Reading a nanobody interface with a cyclic nucleotide-binding domain-containing protein

A tyrosine, offering both an aromatic ring and a hydroxyl group, sits on a strand of our target, a cyclic nucleotide-binding domain-containing protein from Pseudomonadota. We compare a ranked series of nanobody variants at the surface around it. All structures here are computer models, and all effects on binding are predicted from them, not measured.

Target sequence: MKRPTLIACAALLPLLAACDTRQPPLDASITTRSTTMEPTVTYLHLLKHTPFFTSLTTAQLRWVIGHSHEWEARAGTAVAQCDDGATDRQDQAMWILLDGGWQIEAAGHAYPSDHASAGKWFSAAVTERSCRVVTTEHSYVMKIERADFDAMLAQGFAFGPHVDAGRRYYNELFTAAAELAK

Starting nanobody: EVQLVESGGGLVQPGGSLRLSCAASGFPSSSVLAIGWVRRAPGKGEELVAYILLGSGKTWYADSVKGRFTISADISKNTAYLQMNSLRVEDTAVYYCARNVFGGDGGGAEEYWGQGTLVTVSS

Structure prediction before any mutation:
Amino acid sequence: MKRPTLIACAALLPLLAACDTRQPPLDASITTRSTTMEPTVTYLHLLKHTPFFTSLTTAQLRWVIGHSHEWEARAGTAVAQCDDGATDRQDQAMWILLDGGWQIEAAGHAYPSDHASAGKWFSAAVTERSCRVVTTEHSYVMKIERADFDAMLAQGFAFGPHVDAGRRYYNELFTAAAELAK
Amino acid sequence: EVQLVESGGGLVQPGGSLRLSCAASGFPSSSVLAIGWVRRAPGKGEELVAYILLGSGKTWYADSVKGRFTISADISKNTAYLQMNSLRVEDTAVYYCARNVFGGDGGGAEEYWGQGTLVTVSS
């Protein structure tokens, strides 16, 4: 992370700021660029073309970048799990598929999705049933903590259509899974 | 320590070709999300020219270069390439390589830049 250019975990900062420990690159002139370039040019552009985020403004996308965590996941990586009857006790963060594909595994069946389908996001809040979310190919996934996602909604980020479509998809999916478990 | 070193720039006539390279070193265990090329022409702002997602191999090109430029990456050599064909005078610019990597806990992706390589297209 290049954010703490001041790393200065420096004596000028409180202990907590000093623990934000990223040092500048060994030669600061190598990383010194005109301040007119935005620090996440390619990532910002990637998000502008990711279906979940296409309705957001550039300012909103910068907020998302600052309030999310991202992972590269090889095929077969478990991204999230759901425990029976544990909805209120589970991590309810939003997971969003930026690129690649995953599937929901429930009741012995697999339900695949990609970054353009209704199942392009997931939260354990969508079900009280046991499940796993597992990548089916090399993927990039984003996690937004529940509190941050709720703050984005409160600020008018236009996620509604995607959330609504996904909730309908998950309602159908887990209704079908419940029938198969009988 | 992270380094990005661009090479392959130079002087070329209209209609010619150049291949830019971007060699990377010093990246820690962080994963590289994307590699892109940004250009800056004299007196103009920055233009994102192309990028490639290293996981899926998906690419994107600006309309101004689509069909003429090709981005690729060789992960085993930690190197990305921009093949530039049918070059035009308006492609004259300093070309910068940019890499996006995940920086760790919750801070979003980091983006690293090289020093740039000059491409001059002139008859």

Numbering runs sequentially along each chain and follows no antibody scheme. Our tyrosine is target Y140, and the site also includes target D99, a helix spanning V41 to H49 and a strand spanning H69 to E72. Each trial edits the best nanobody so far, called the reference.

Problem 1. Binder G55, in CDR2, hydrogen-bonds through its backbone to target Y140. Is G55->S likely to harm binding?

Solution. Yes, it is predicted to be very harmful, and the reference stays. The variant cannot be placed reliably on the target. Perhaps this pose needs glycine's small size or backbone freedom.

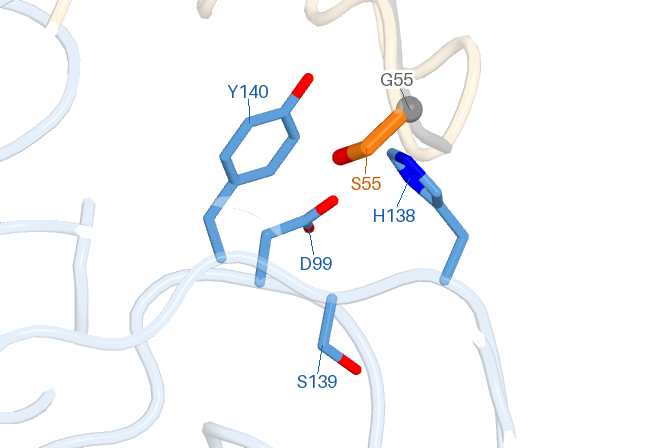
G55->S is laid onto the earlier pose near target D99, H138 and Y140, with the old residue gray, the new one orange and the target blue. Each close-up shows one of several predicted models, with close polar atoms joined by dashes; the text goes by what most predictions agree on, which may be fewer bonds.

Problem 2. Binder N100, in CDR3, grazes target T42 and Y43. Does N100->F make a better or a worse binder?

Solution. A far worse one, by prediction, so we keep the reference. No dependable pose emerges, and we can only suspect that a phenyl ring is too bulky beside the helix.

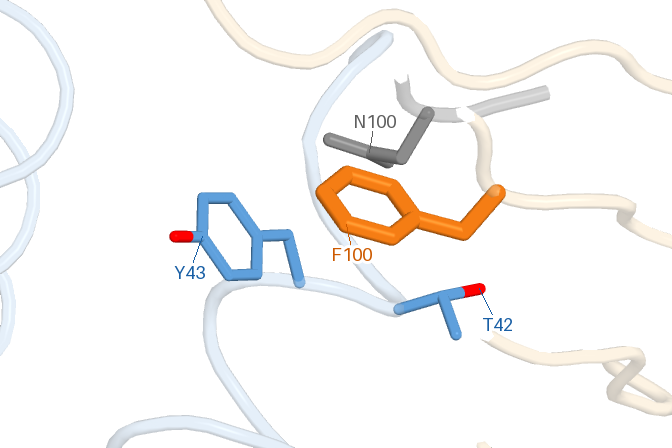
N100->F is shown with target T42 and Y43.

Problem 3. In CDR3, binder F102 rests against target E70, W71 and Y140. Binder D105 skims target H69, to which the backbone of binder G106 hydrogen-bonds. How would you rate F102->V, D105->M and G106->E together?

Solution. Beneficial, most likely, and this variant becomes the reference. In a shifted pose, V102 keeps the old contacts and adds target E72, M105 brushes target W71, and E106 retains the backbone bond. Binder G103 gains a backbone-to-backbone bond with target E70, while binder E111 leans on target T42 and bonds to the backbone of target Y43. The side chain of binder S31 loses its hold on target E72. The loop may fit the strand better, but no single edit can take the credit.

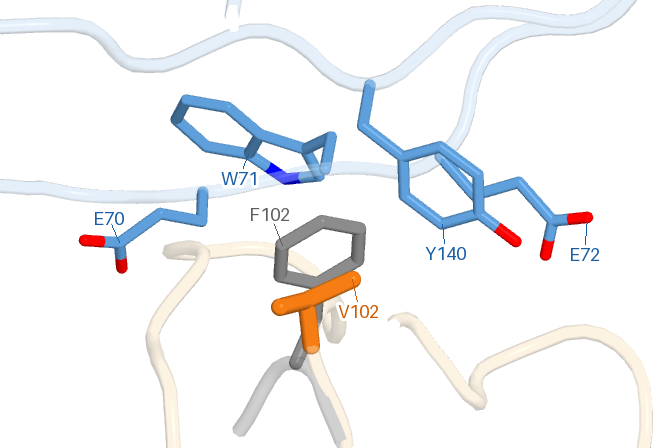
F102->V is shown with target E70, W71, E72 and Y140, the old binder laid onto the new pose.

Problem 4. Binder G55 now has only faint contact with target D99, H138 and Y140. Is G55->S likely to be harmful in this setting?

Solution. Yes, the predicted loss is large, and glycine stays. Serine lies against target Y140 and hydrogen-bonds to the backbone of target H138, while binder E46 gains a bond to the backbone of target E38. These added contacts do not explain the loss.

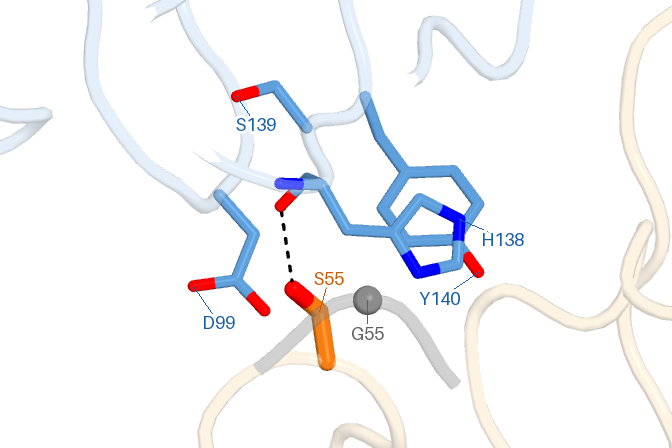
G55->S is shown with target D99, H138, S139 and Y140.

Problem 5. Binder G108, in CDR3, shares a backbone-to-backbone hydrogen bond with target E70. Would you expect a better or a worse binder from G108->N?

Solution. A worse binder is predicted, and the edit is dropped. The pose moves, and asparagine finds no lasting contact. Glycine adopts backbone angles that are costly for other residues, which may be what lets the loop meet the strand here.

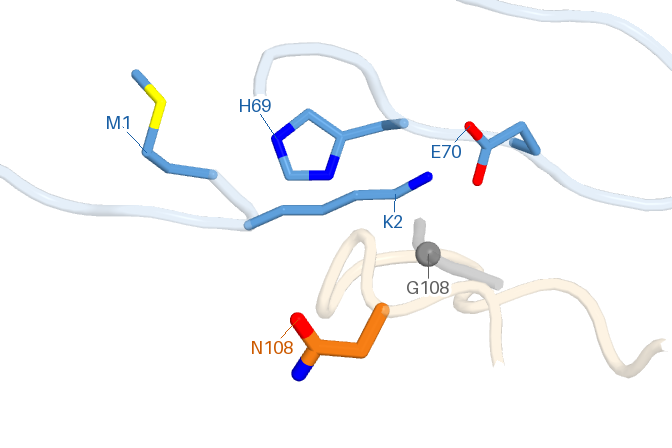
G108->N is shown with target M1, K2, H69 and E70.

Problem 6. The backbone of binder S31, in CDR1, hydrogen-bonds to target E72. Binder K58, in CDR2, bonds to target H115, and binder G103 pairs backbones with target E70. How do you rate S31->N, K58->F and G103->E as a set?

Solution. Very harmful, most likely, and none is kept. The variant has no trustworthy placement. A glutamate at 103 could strain the loop or repel target E70, but the trial cannot separate the three edits.

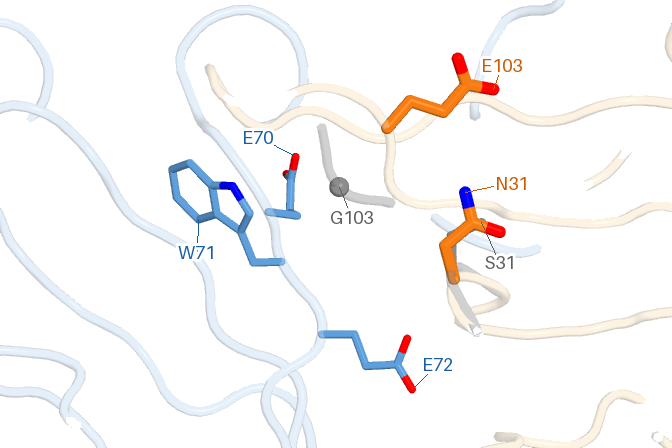
G103->E and S31->N are laid onto the earlier pose beside target E70, W71 and E72.

Problem 7. Binder G107, in CDR3, makes only glancing contact with target H69, E70 and W71. Is G107->Y likely to hurt binding?

Solution. Yes, it is expected to hurt badly, and the reference stands. With no credible pose to inspect, we infer that the loop either lacks room for the ring or needs glycine's flexibility.

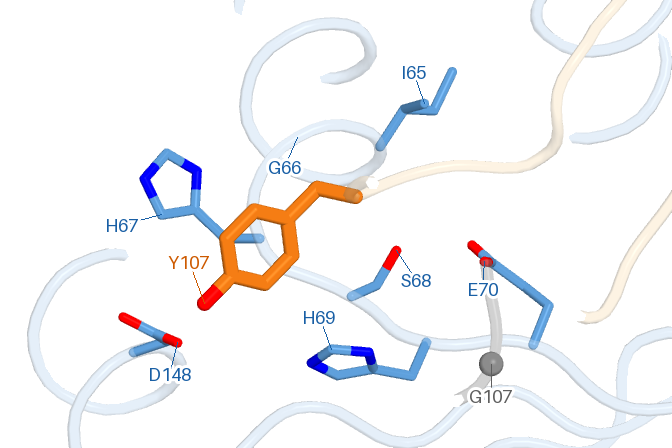
G107->Y is laid onto the earlier pose near target I65 through E70 and D148.

Problem 8. Binder N100 now sits against target Y43. Can you judge whether N100->V gives a better or a worse binder?

Solution. A far better binder is predicted, and it becomes the reference. The pose shifts, and valine nestles against both T42 and Y43 of the target, although binder K58 loses its bond to target H115. Recall how phenylalanine fares on the starting design: this spot seems to suit a nonpolar side chain, provided it is compact.

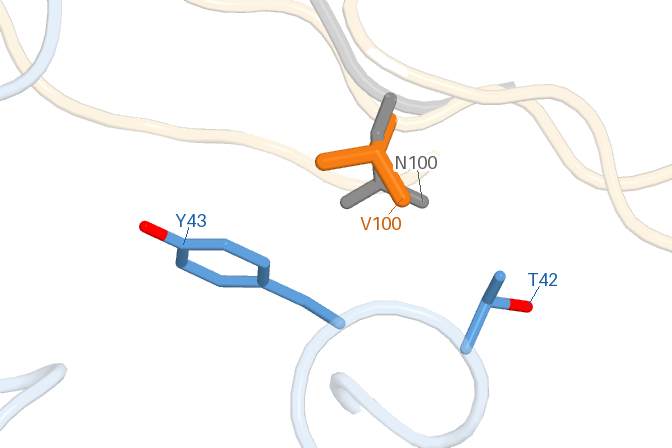
N100->V is shown with target T42 and Y43, the old binder laid onto the new pose.

Problem 9. Binder L33, in CDR1, is tucked against target Y43, L46 and Y140. How would you rate L33->R?

Solution. Harmful, most likely, so leucine stays. Arginine forms a salt bridge with target E70 and still meets target Y140, but leaves the other two partners. As the pose moves, binder L4 and Y51 gain contacts with target T35 and T42, respectively. Binder L53 and G55 lose contacts with target D99, and binder W60 loses its bond to target H49. The salt bridge apparently cannot repay the disruption of a hydrophobic cluster and its surroundings.

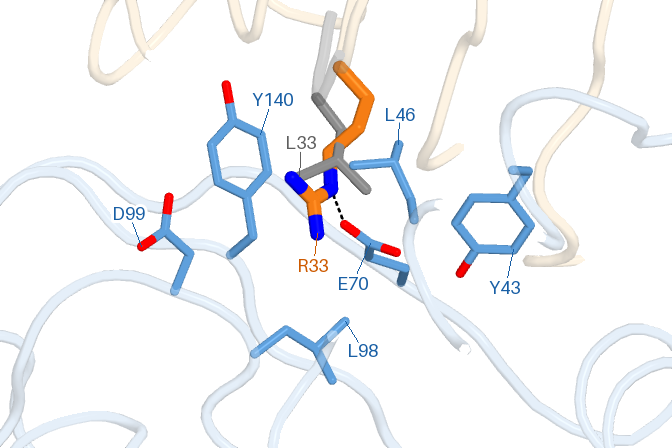
L33->R is shown among target Y43, L46, E70 and Y140.

Problem 10. In the present reference, the backbone of binder G55 hydrogen-bonds to target D99. Is G55->S likely to be harmful here?

Solution. No, it is predicted to be about neutral, and the reference keeps glycine. Serine preserves that bond, rests on target D99 and Y140, and bonds to the backbone of target H138. Binder K58 regains its bond to target H115. Since this edit is so costly in earlier references, tolerance for it probably depends on the pose set by the rest of the binder.

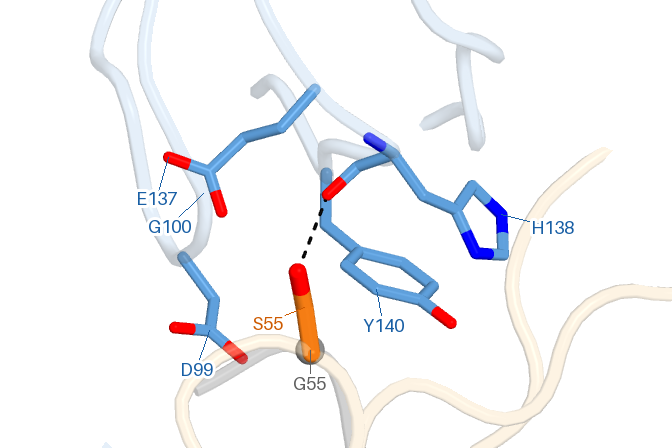
G55->S is shown beside target D99, H138 and Y140.

Problem 11. Binder M105, in CDR3, has no persistent contact with the target. Does M105->G make the binder better or worse?

Solution. Better, by prediction, and this is our new reference. Glycine just reaches target W71, the pose adjusts, and binder framework residue E46 settles against target V41. Shedding an idle hydrophobic side chain and loosening the loop may help neighboring residues fit.

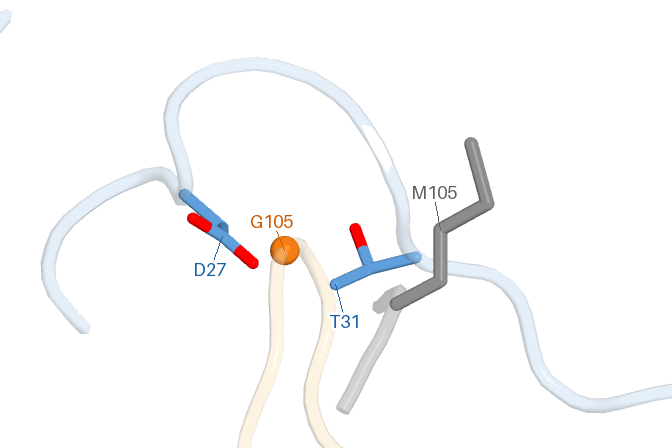
M105->G is shown with target D27 and T31, the old binder laid onto the new pose.

Problem 12. Binder G107 still lightly brushes target H69, E70 and W71. What rating would you give G107->S?

Solution. Harmful, most likely, and we retain glycine. In the altered pose, serine grazes only target H69, and binder G108 loses its backbone bond with target E70. Both serine and tyrosine fare worse here, which suggests that the loop's shape depends on glycine.

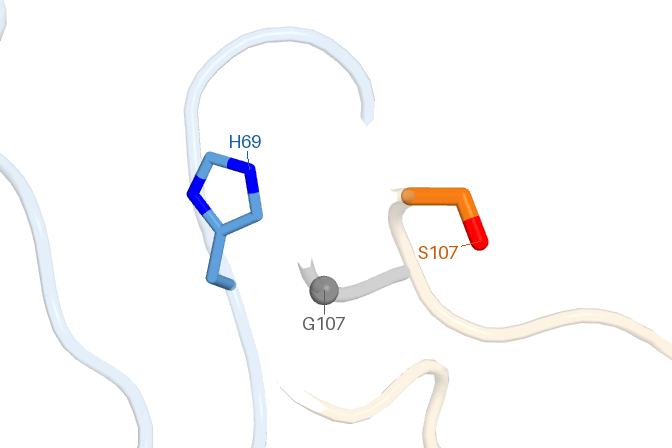
G107->S is shown with target H69, the old binder laid onto the new pose.

Problem 13. Binder L53, in CDR2, presses against target L46 and D99. Is L53->F likely to weaken binding?

Solution. Yes, weaker binding is predicted, and the reference holds. Phenylalanine touches the same partners, but the pose shifts, binder E46 leaves target V41, and binder G108 loses its bond with target E70. The larger ring may nudge the whole nanobody out of register.

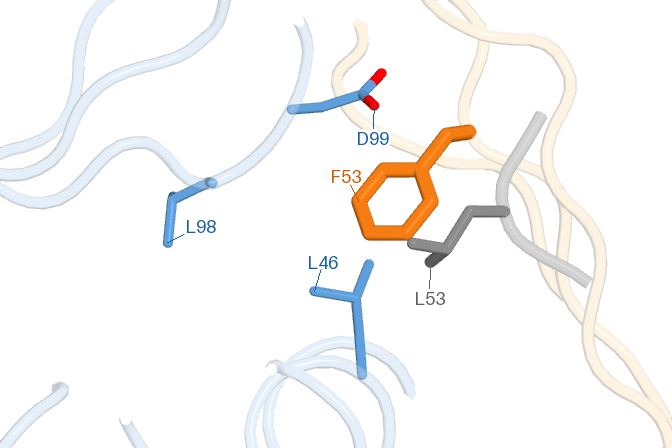
L53->F is shown with target L46, L98 and D99.

Problem 14. Binder V32, in CDR1, bonds through its backbone to target Y140, and binder L53 contacts target L46 and D99. Binder A109, in CDR3, fits against target Y43 and E70, with a backbone bond to the latter. Do V32->R, L53->H and A109->F together make a better or a worse binder?

Solution. A far worse one is predicted, and all three are set aside. No reliable complex emerges. Crowding at 109 is plausible, as is a cost from the new polar groups, but we cannot assign the blame.

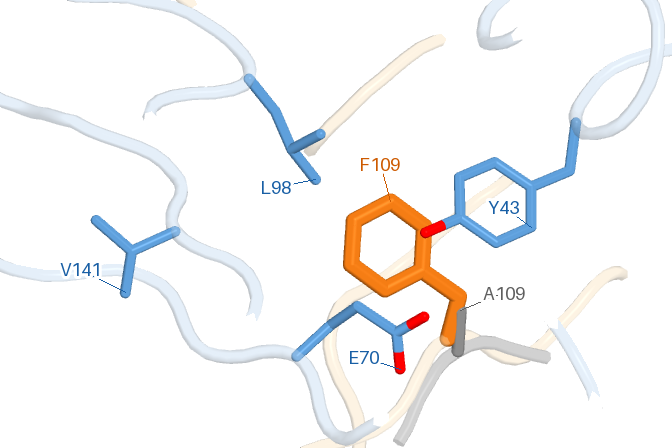
A109->F is laid onto the earlier pose among target Y43, E70, L98 and V141.

Problem 15. Binder S56, in CDR2, hydrogen-bonds to target D99 through both backbone and side chain. How would you rate S56->A?

Solution. Very harmful, most likely, so serine stays. Alanine scarcely reaches target D99, and binder E46 loses contact with target V41. A hydroxyl is a good partner for a carboxylate, and here it probably also holds the backbone in bonding position.

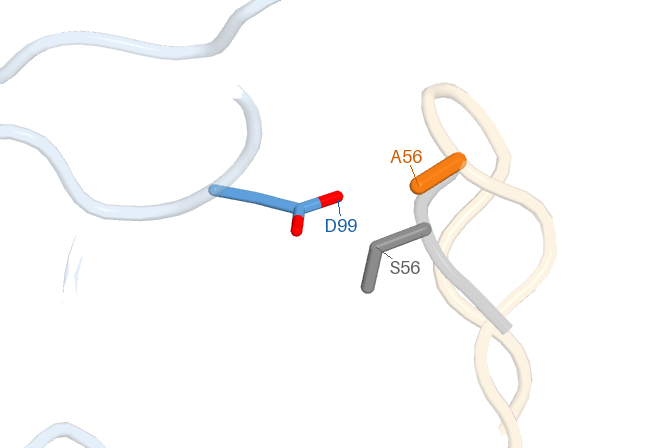
S56->A is shown with target D99.

The best design overall is the reference from trial 11, with a confidently modelled interface and far better predicted binding than the start. Its net edits are N100->V, F102->V, D105->G and G106->E.

Final sequence: EVQLVESGGGLVQPGGSLRLSCAASGFPSSSVLAIGWVRRAPGKGEELVAYILLGSGKTWYADSVKGRFTISADISKNTAYLQMNSLRVEDTAVYYCARVVVGGGEGGAEEYWGQGTLVTVSS

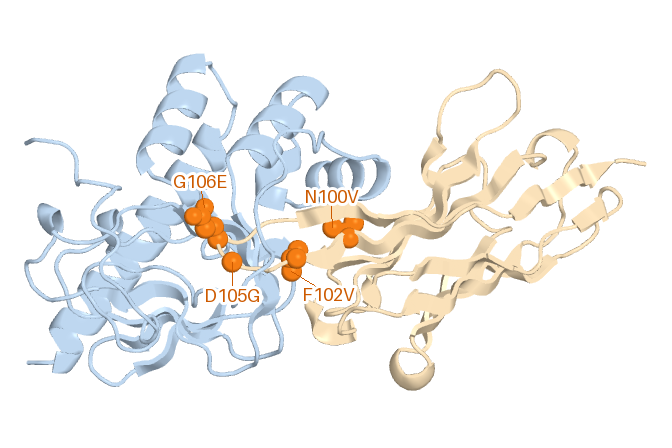
The final complex shows the target in pale blue and the binder in pale orange, with side chains that differ from the start as orange spheres.

What, then, does this target want? Against its helix and Y140, the predictions favor moderately sized nonpolar side chains: binder L33, L53 and V100. At target D99 they favor the hydroxyl of binder S56. Binder Y51, W60, E111 and W113 also line the helix, though no trial tests them.

Along the target strand from H69 to E72, the predictions favor a glycine-rich CDR3 that bonds through its backbone, with glycine preferred at 105, 107 and 108. Binder V102, G103, E106 and A109 belong to this arrangement, but are tested only in groups. The predictions argue against aromatic bulk at binder 53, 100 and 107, arginine at 33, and losing the hydroxyl at 56. At binder 55, glycine remains the safer choice, since serine is at best neutral.